The target is the protein with UniProt accession Q0ATU2.

Target sequence: MLDKKARIRTSREYRNVFEKGKRLSGRFLIIYYVENALDNNRFGFITNKKIGMAVIRNRIKRQLRAIVREYQGQVKNKHDIVLVARAGIGKSSFEGMEKDYIAIMKKAGLFARNANKID

Starting antibody Fv: VH: QVQLVQSGAEVKKPGASVKVSCKASGYTFTSYDINWVRQATGQGLEWMGWMNPDSGNTGYAQKFQGRVTMTRNTSISTAYMELSSLRSEDTAVYYCAKDLSYYETSYFDYWGQGTTVTVSS VL: QSVLTQPPSVSAAPGQKVTISCSGSSSNIGDNYVSWYQQLPGTAPKLLIYDNDKRPSGIPDRFSGSKSGTSATLGITGLQTGDEADYYCGTWDSSLSAEYVFGGGTKLTVL

Backbone model:
């Protein structure tokens, strides 16, 4: 579970990332990201009701949180990052989501070079 | 400049089908859903469904389930709505609208000009 | 007819203020962000308010929105004759089959 301080919580915080941040699309995910004024990263997760029923959306959110937690030590600090699940994500595997996340975060330049995986 | 340009007016008989097109420009067509909304003369707005142009996935209002099909052709940035088994009650203006589906809400930021479909015998 | 309830019409003189209500339930307005649309006569709807209280670029600040519980309100100050239009609230309904719902619409007349 991501720490409370590492979570984007309010609509205003989400909107700031969408309005001021950069956007990159992957196969299953879109990320929005912007520098913040904190000493840490914050993560947000959006699953649109169009993806499916609440059970499916909640499963996808849990999987994305687990992926983000796995790699959070490799992420450059001082960023607000929102992961948006694309409509086709319900057909993906956990591994497919994970590979997509890694690729898109590398493309964004958000992974620190040689950072070790956090457990 | 985002634009949604719809096909022209249609006159149909009861029991026929109609297919309305919506050509998008000024944005990345596959990045945002297309919704369809209709409005009978002197009546309010009625949401029909959404279509994701990237995946082709759809979600239809229960009222139209089984009669509506929403599709797209990504090579020409065009969305389609087909309504079958038409009745006089389907006489309306049909709109396509672009939405921003990446919040846990949707709102329709750009709308097509509307396509009048008249169903009469 | 409409899941979201709006008054059918409201009216006020130029320069005055009017409010338009939108009443729903916990599964729609209660749980979800509300948007408002303006439809000028003979035109397509236009986004006026999103995320309960935010204005898109180009919408003047005399238009405002708010939400409390299962109700949303559109406020318009400094009324102008060009504000004569139909106004619709809209939001997702979080019930079993997740659908977007509009209010029945409110016709604003500027006297």
């Amino acid at each position: 579970m991501l720490d409370k301080k590492a979570r984007i919580r309010t609509s205003r915080e989400y909107r700031n990332v969408f309005e001021k941040g950069k956007r990159l699309s992957g196969r299953f995910l879109i990320i929005y990201y912007v520098e913040n004024a904190l000493d840490n990263n914050r993560f947000g997760f959006i699953t649109n009701k169009k993806i499916g029923m609440a059970v499916i959306r909640n499963r996808i959110k849990r999987q994305l949180r687990a992926i983000v937690r796995e790699y959070q030590g490799q992420v450059k600090n001082k960023h607000d990052i929102v992961l948006v699940a694309r409509a086709g994500i319900g057909k993906s595997s956990f591994e497919g989501m994970e590979k997509d996340y890694i690729a898109i975060m590398k493309k964004a330049g958000l992974f620190a070079r040689n950072a070790n995986k956090i457990d | 400049q985002v634009q949604l340009v719809q096909s022209g007016a249609e006159v149909k008989k009861p029991g026929a089908s109609v297919k309305v097109s919506c050509k998008a420009s000024g944005y990345t067509f596959t990045s945002y859903d297309i919704n369809w909304v209709r409005q009978a003369t002197g009546q309010g707005l009625e949401w029909m469904g959404w279509m994701n142009p990237d995946s082709g996935n759809t979600g239809y209002a229960q009222k139209f389930q089984g009669r509506v099909t929403m599709t797209r052709n990504t090579s020409i940035s065009t969305a389609y709505m087909e309504l079958s088994s038409l009745r006089s009650e389907d006489t309306a203006v049909y709109y396509c609208a672009k939405d921003l589906s990446y919040y846990e809400t949707s709102y329709f930021d750009y709308w097509g000009q509307g396509t009048t479909v008249t169903v009469s015998s | 007819q409409s899941v979201l309830t709006q008054p059918p019409s409201v009216s006020a003189a130029p320069g005055q203020k009017v409010t338009i209500s939108c009443s729903g339930s916990s599964s729609n307005i209660g749980d979800n962000y509300v948007s408002w649309y303006q439809q000028l006569p003979g035109t397509a709807p236009k986004l006026l308010i999103y995320d309960n209280d935010k204005r898109p670029s180009g919408i003047p600040d005399r238009f405002s929105g708010s939400k409390s519980g299962t109700s949303a309100t559109l406020g318009i100050t400094g009324l102008q004759t060009g504000d004569e239009a139909d106004y619709y609230c809209g939001t997702w309904d979080s019930s079993l089959s997740a659908e977007y719902v509009f209010g029945g619409g409110t016709k604003l007349t500027v006297l």

Every statement about binding here comes from a prediction, with structures and outcomes alike computed rather than measured.

The first design combines H:S31G, H:D54Y, H:N57Y, H:L100Y and L:D31N, and its predicted binding is far better than the start's. (H: and L: mark the antibody's heavy and light chains, target residues have no prefix, and each chain is numbered sequentially.) The starting antibody cannot be placed reliably on the target, so there are no old contacts to compare.

Now H:Y54 lies against the G26–R27 loop and H:Y57 against F28, G88 and K91, while H:Y100 only grazes Y32. The backbones of H:G31 and L:N31 hydrogen-bond to R23 and K49, respectively. Broad tyrosine rings may help seat the antibody, but no single substitution can take the credit. All five carry forward.

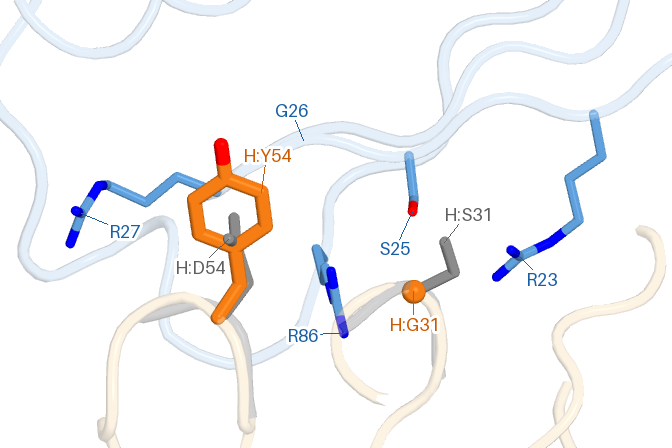
H:D54Y and H:S31G near R23, S25, G26, R27 and R86, with the old binder laid onto the new pose, old side chains in gray, new ones in orange and target residues in blue. Throughout, dashed lines are the polar contacts of just the one model drawn; only those that persist from model to model count as bonds in the text.

Adding H:Y57E, H:S101D and L:L96P leaves predicted binding about as it is. H:E57 gives up F28 but forms a salt bridge with K91. H:D101 keeps serine's backbone bond to Y32 and adds a salt bridge to K50, a hydrogen bond to N48 and packing against I30 and V84. L:P96, like the leucine, just brushes M53. K50 loses its bonds to H:D33 and H:S106, which may offset the gains. The set is dropped.

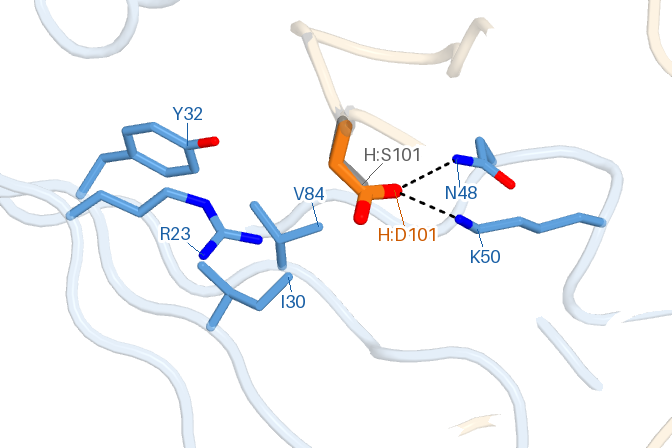
H:S101D among R23, I30, Y32, N48, K50 and V84.

The predicted effect of H:K98R with L:N31T is roughly neutral. Neither lysine nor arginine at H:98 holds a steady contact with the target. L:T31 retains the backbone bond to K49 and adds a further hydrogen bond to it, without evident benefit. Neither substitution is kept.

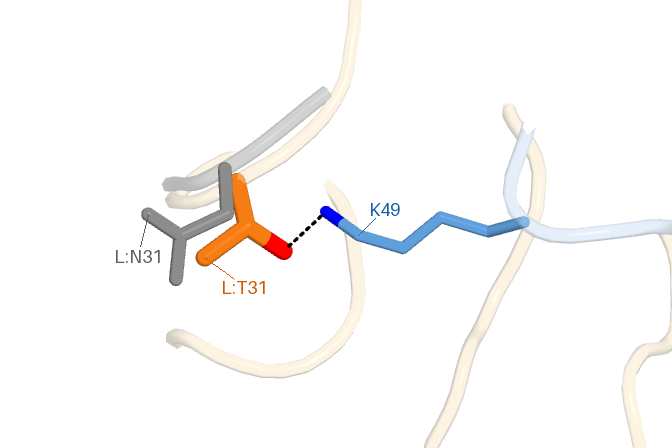
L:N31T beside K49.

Relative to the best design so far, one with H:K98R, H:S106G and L:N31D is expected to bind far worse. H:G106 loses serine's hydrogen bond to K50, L:D31 slips from a backbone bond with K49 to a faint touch, and H:R98 stays out of contact. H:Y102 also lets go of R15 and E19. A flexible glycine may unsettle the heavy chain's third binding loop (CDR-H3), though this design does not isolate it. All three are discarded.

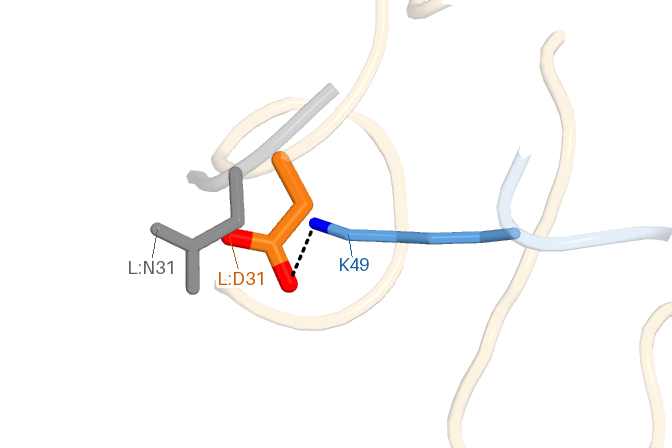
L:N31D beside K49.

With H:Y57E and L:N31D, the modelled grip on the target loosens. H:E57 trades the ring's packing against F28 and K91 for a salt bridge to K91, and L:D31 adds one to K49. Elsewhere, H:Y102 loses packing against R15 and E19 and H:S106 loses its bond to K50, although H:Y102 and H:Y103 make new contacts. This mixed picture does not clearly explain the decline, and the pair is set aside.

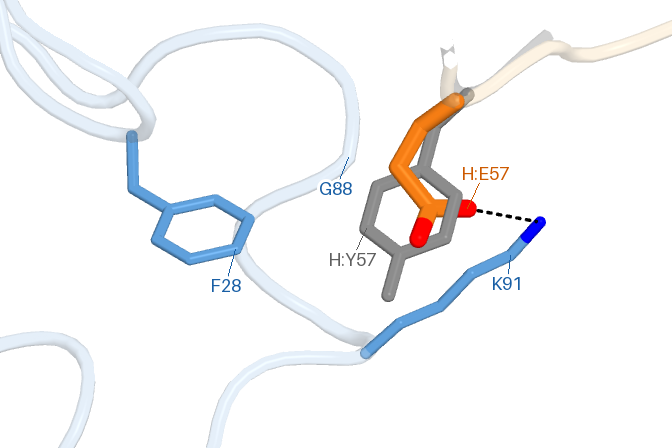
H:Y57E with F28, G88 and K91.

By the model's reckoning, the design with H:S101D, L:N31D and L:S94D is a slightly stronger binder than the best design so far. H:D101 keeps the backbone bond to Y32 while gaining a salt bridge to K50, a hydrogen bond to N48 and contact with V84. L:D31 swaps its backbone bond to K49 for a salt bridge. Where L:S94 only rested against K49, aspartate also pairs with both K49 and R57.

Matching this basic patch with acidic side chains plausibly outweighs the lost bond between H:S106 and K50. The three carry forward together.

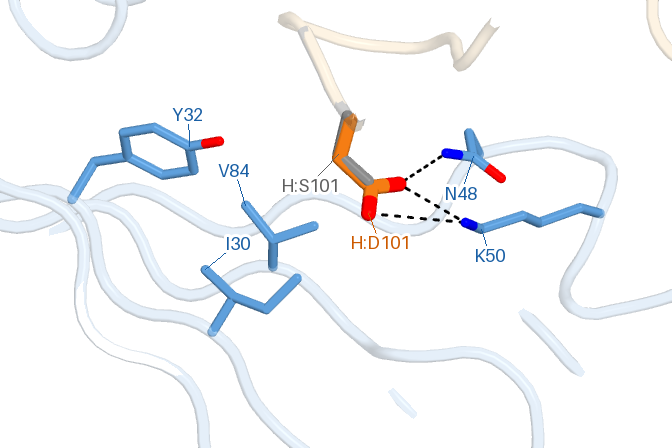
H:S101D with I30, Y32, N48, K50 and V84.

Next come H:K98R and L:E99W, predicted to be about equivalent to the best design so far. Neither position engages the target steadily before or after, and H:N52 stops packing against R86 at no apparent cost. The pair is not adopted.

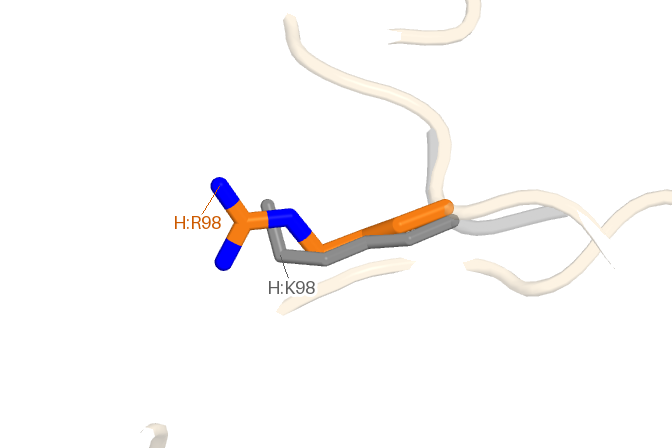
H:K98R, with no target residue close enough to draw.

H:M51I, on its own, leaves computed binding essentially unchanged. Neither methionine nor isoleucine makes a lasting target contact, which may be why the swap matters so little, even with some new packing between L:D31 and K49. Methionine stays.

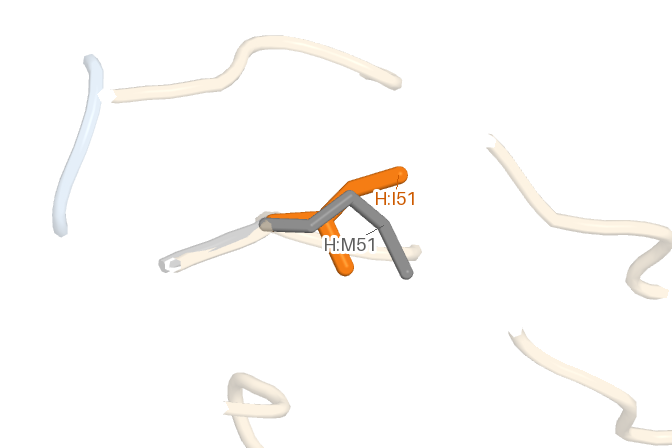
H:M51I, with no target residue within drawing range.

The effect of H:S55A, H:Y57E, H:K98R and L:E99W on predicted binding is about neutral. H:A55 settles against R27, which serine only skimmed. H:E57 leaves F28, G88 and K91 to pair with R27, while H:R98 and L:W99 remain out of contact. New backbone bonds from L:S26 and L:S27 to K49 come alongside a lost salt bridge between H:D33 and K50. The exchanges seem to cancel, and none is kept.

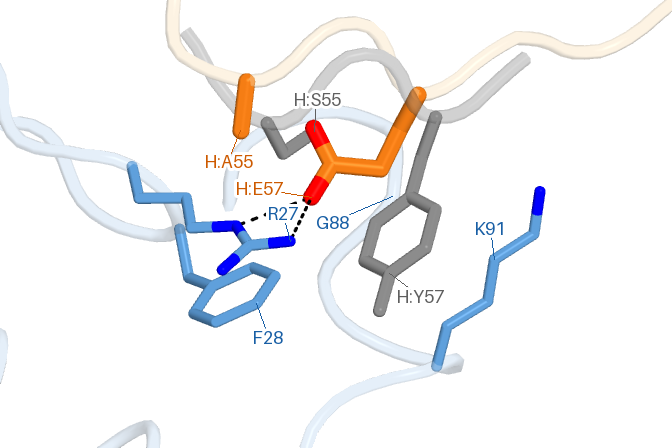
H:Y57E and H:S55A near R27, F28, G88 and K91.

Relative to the best design so far, the combination of H:S55A, H:Y57E, L:K54R and L:L96P is expected to bind about the same. H:A55 and H:E57 again turn to R27 at the expense of the tyrosine's contacts. L:R54 gains a salt bridge to E19 but, like lysine, sits near the positive R15, and L:P96 still only grazes M53. The bonds from H:D33 to K50 and H:T105 to N48 disappear, perhaps balancing the new ones. This set is also left behind.

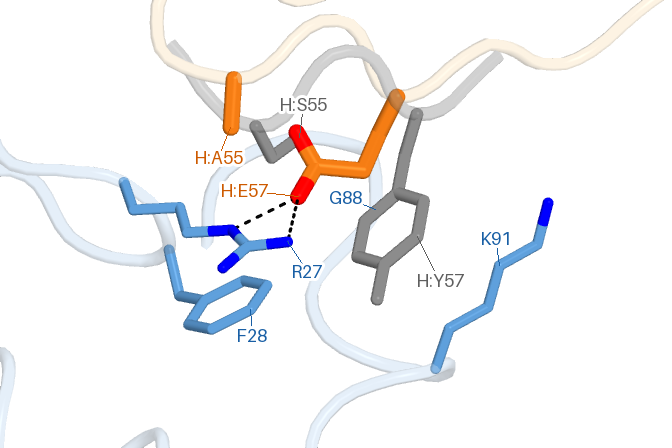
H:Y57E and H:S55A alongside R27, F28, G88 and K91.

With H:Y57D, H:K98R, L:N32T, L:L96P and L:E99W, the predicted grip tightens slightly. The short H:D57 keeps only G88 of the tyrosine's partners. L:T32 leans on K49 as asparagine did, L:P96 remains marginal at M53, and H:R98 and L:W99 have no steady partner. L:D31 adds packing against K49, but the contacts do not really explain the gain. All five carry forward.

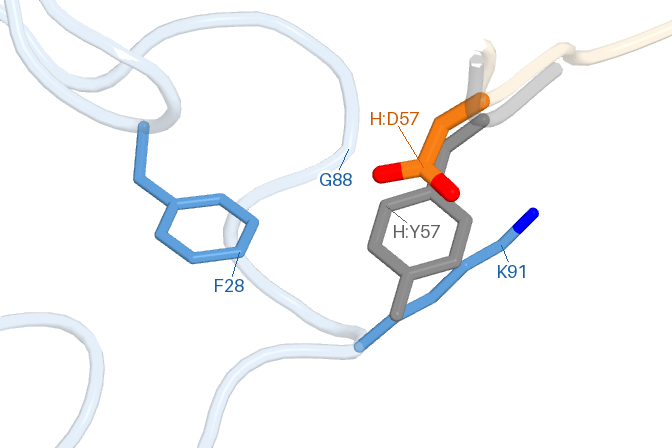
H:Y57D with F28, G88 and K91.

By the model's reckoning, H:D101F makes a far weaker binder than the best design so far. Phenylalanine keeps the backbone bond to Y32 and presses against I46, N48, K50 and V84, but loses aspartate's salt bridge to K50 and its contact with I30. Backbone bonds from H:T58 to K91 and H:T105 to N48 also vanish. Since this is the only substitution, the likely lesson is that a bulky, uncharged ring suits this spot poorly, however much surface it touches. Aspartate stays.

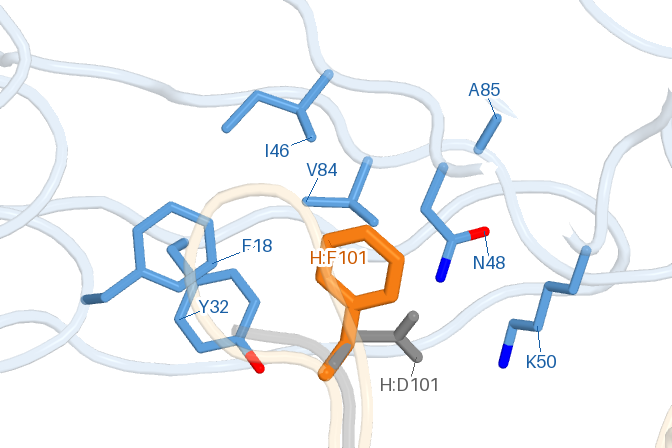
H:D101F among F18, Y32, I46, N48, K50, V84 and A85.

L:A98D comes out about level with the best design so far in predicted binding. Alanine rests against K50, whereas aspartate only skims K49 through G52 and forms no salt bridge, so being near lysines is apparently not enough. L:S97 gains contact with G52 and M53, while H:T58 loses its bond to K91. Alanine is retained.

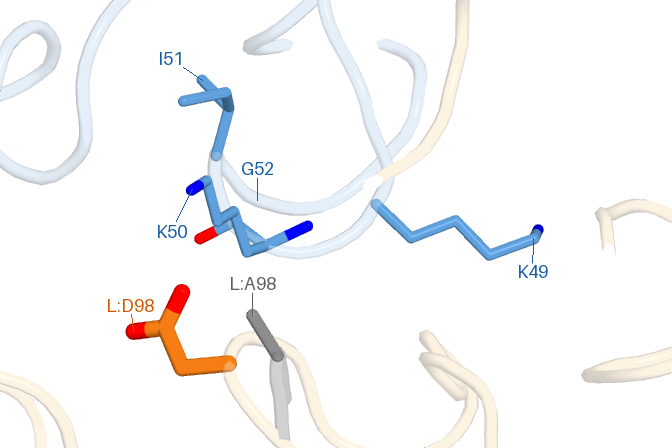
L:A98D beside K49, K50, I51 and G52.

Together, L:D53N, L:K54R and L:S97N leave predicted binding much as it is. L:R54 replaces lysine's like-charge encounter with R15 with a salt bridge to E19, and the other two positions have no steady contacts before or after. H:S106 regains its bond to K50, but H:T105 loses its bond to N48. The better charge pairing brings no clear net gain, and the set is dropped.

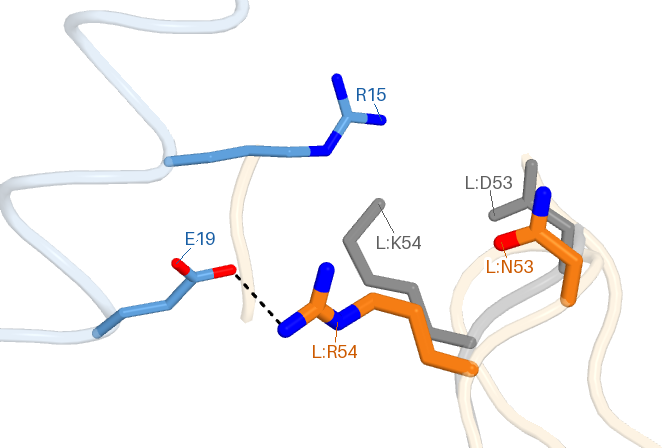
L:K54R and L:D53N with R15 and E19.

The best design overall is therefore the one that introduces H:Y57D, and it is predicted to bind far better than the start, with a confidently modelled interface. Relative to the start it carries H:S31G, H:D54Y, H:N57D, H:K98R, H:L100Y, H:S101D, L:N32T, L:S94D, L:L96P and L:E99W, with L:31 back at its original aspartate.

Final sequence: VH: QVQLVQSGAEVKKPGASVKVSCKASGYTFTGYDINWVRQATGQGLEWMGWMNPYSGDTGYAQKFQGRVTMTRNTSISTAYMELSSLRSEDTAVYYCARDYDYYETSYFDYWGQGTTVTVSS VL: QSVLTQPPSVSAAPGQKVTISCSGSSSNIGDTYVSWYQQLPGTAPKLLIYDNDKRPSGIPDRFSGSKSGTSATLGITGLQTGDEADYYCGTWDDSPSAWYVFGGGTKLTVL

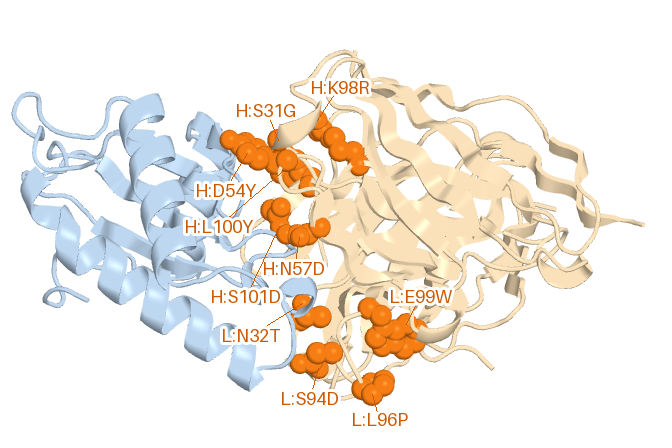
The whole final complex, with the target in pale blue, the binder in pale orange and side chains that differ from the start as orange spheres.

For this target, the predictions favor acidic side chains that reach its basic residues: H:D99 and H:D101 at K50, L:D31 and L:D94 at K49, L:D94 also at R57, H:D33 at R86 and L:D51 at R15. They favor aromatic rings alongside these, with H:Y102 and H:Y103 on the helix spanning S11 to E19, H:Y54 on G26 and R27, H:W50 on A87 and G88, and L:W92 on K50. Backbone bonds, including those from the small H:G31 to R23 and S25, complete the fit.

The predictions argue against phenylalanine at H:101 and, less certainly, glycine at H:106. Nor do they reward every new salt bridge: designs with glutamate at H:57 or arginine at L:54 form one, yet none improves predicted binding.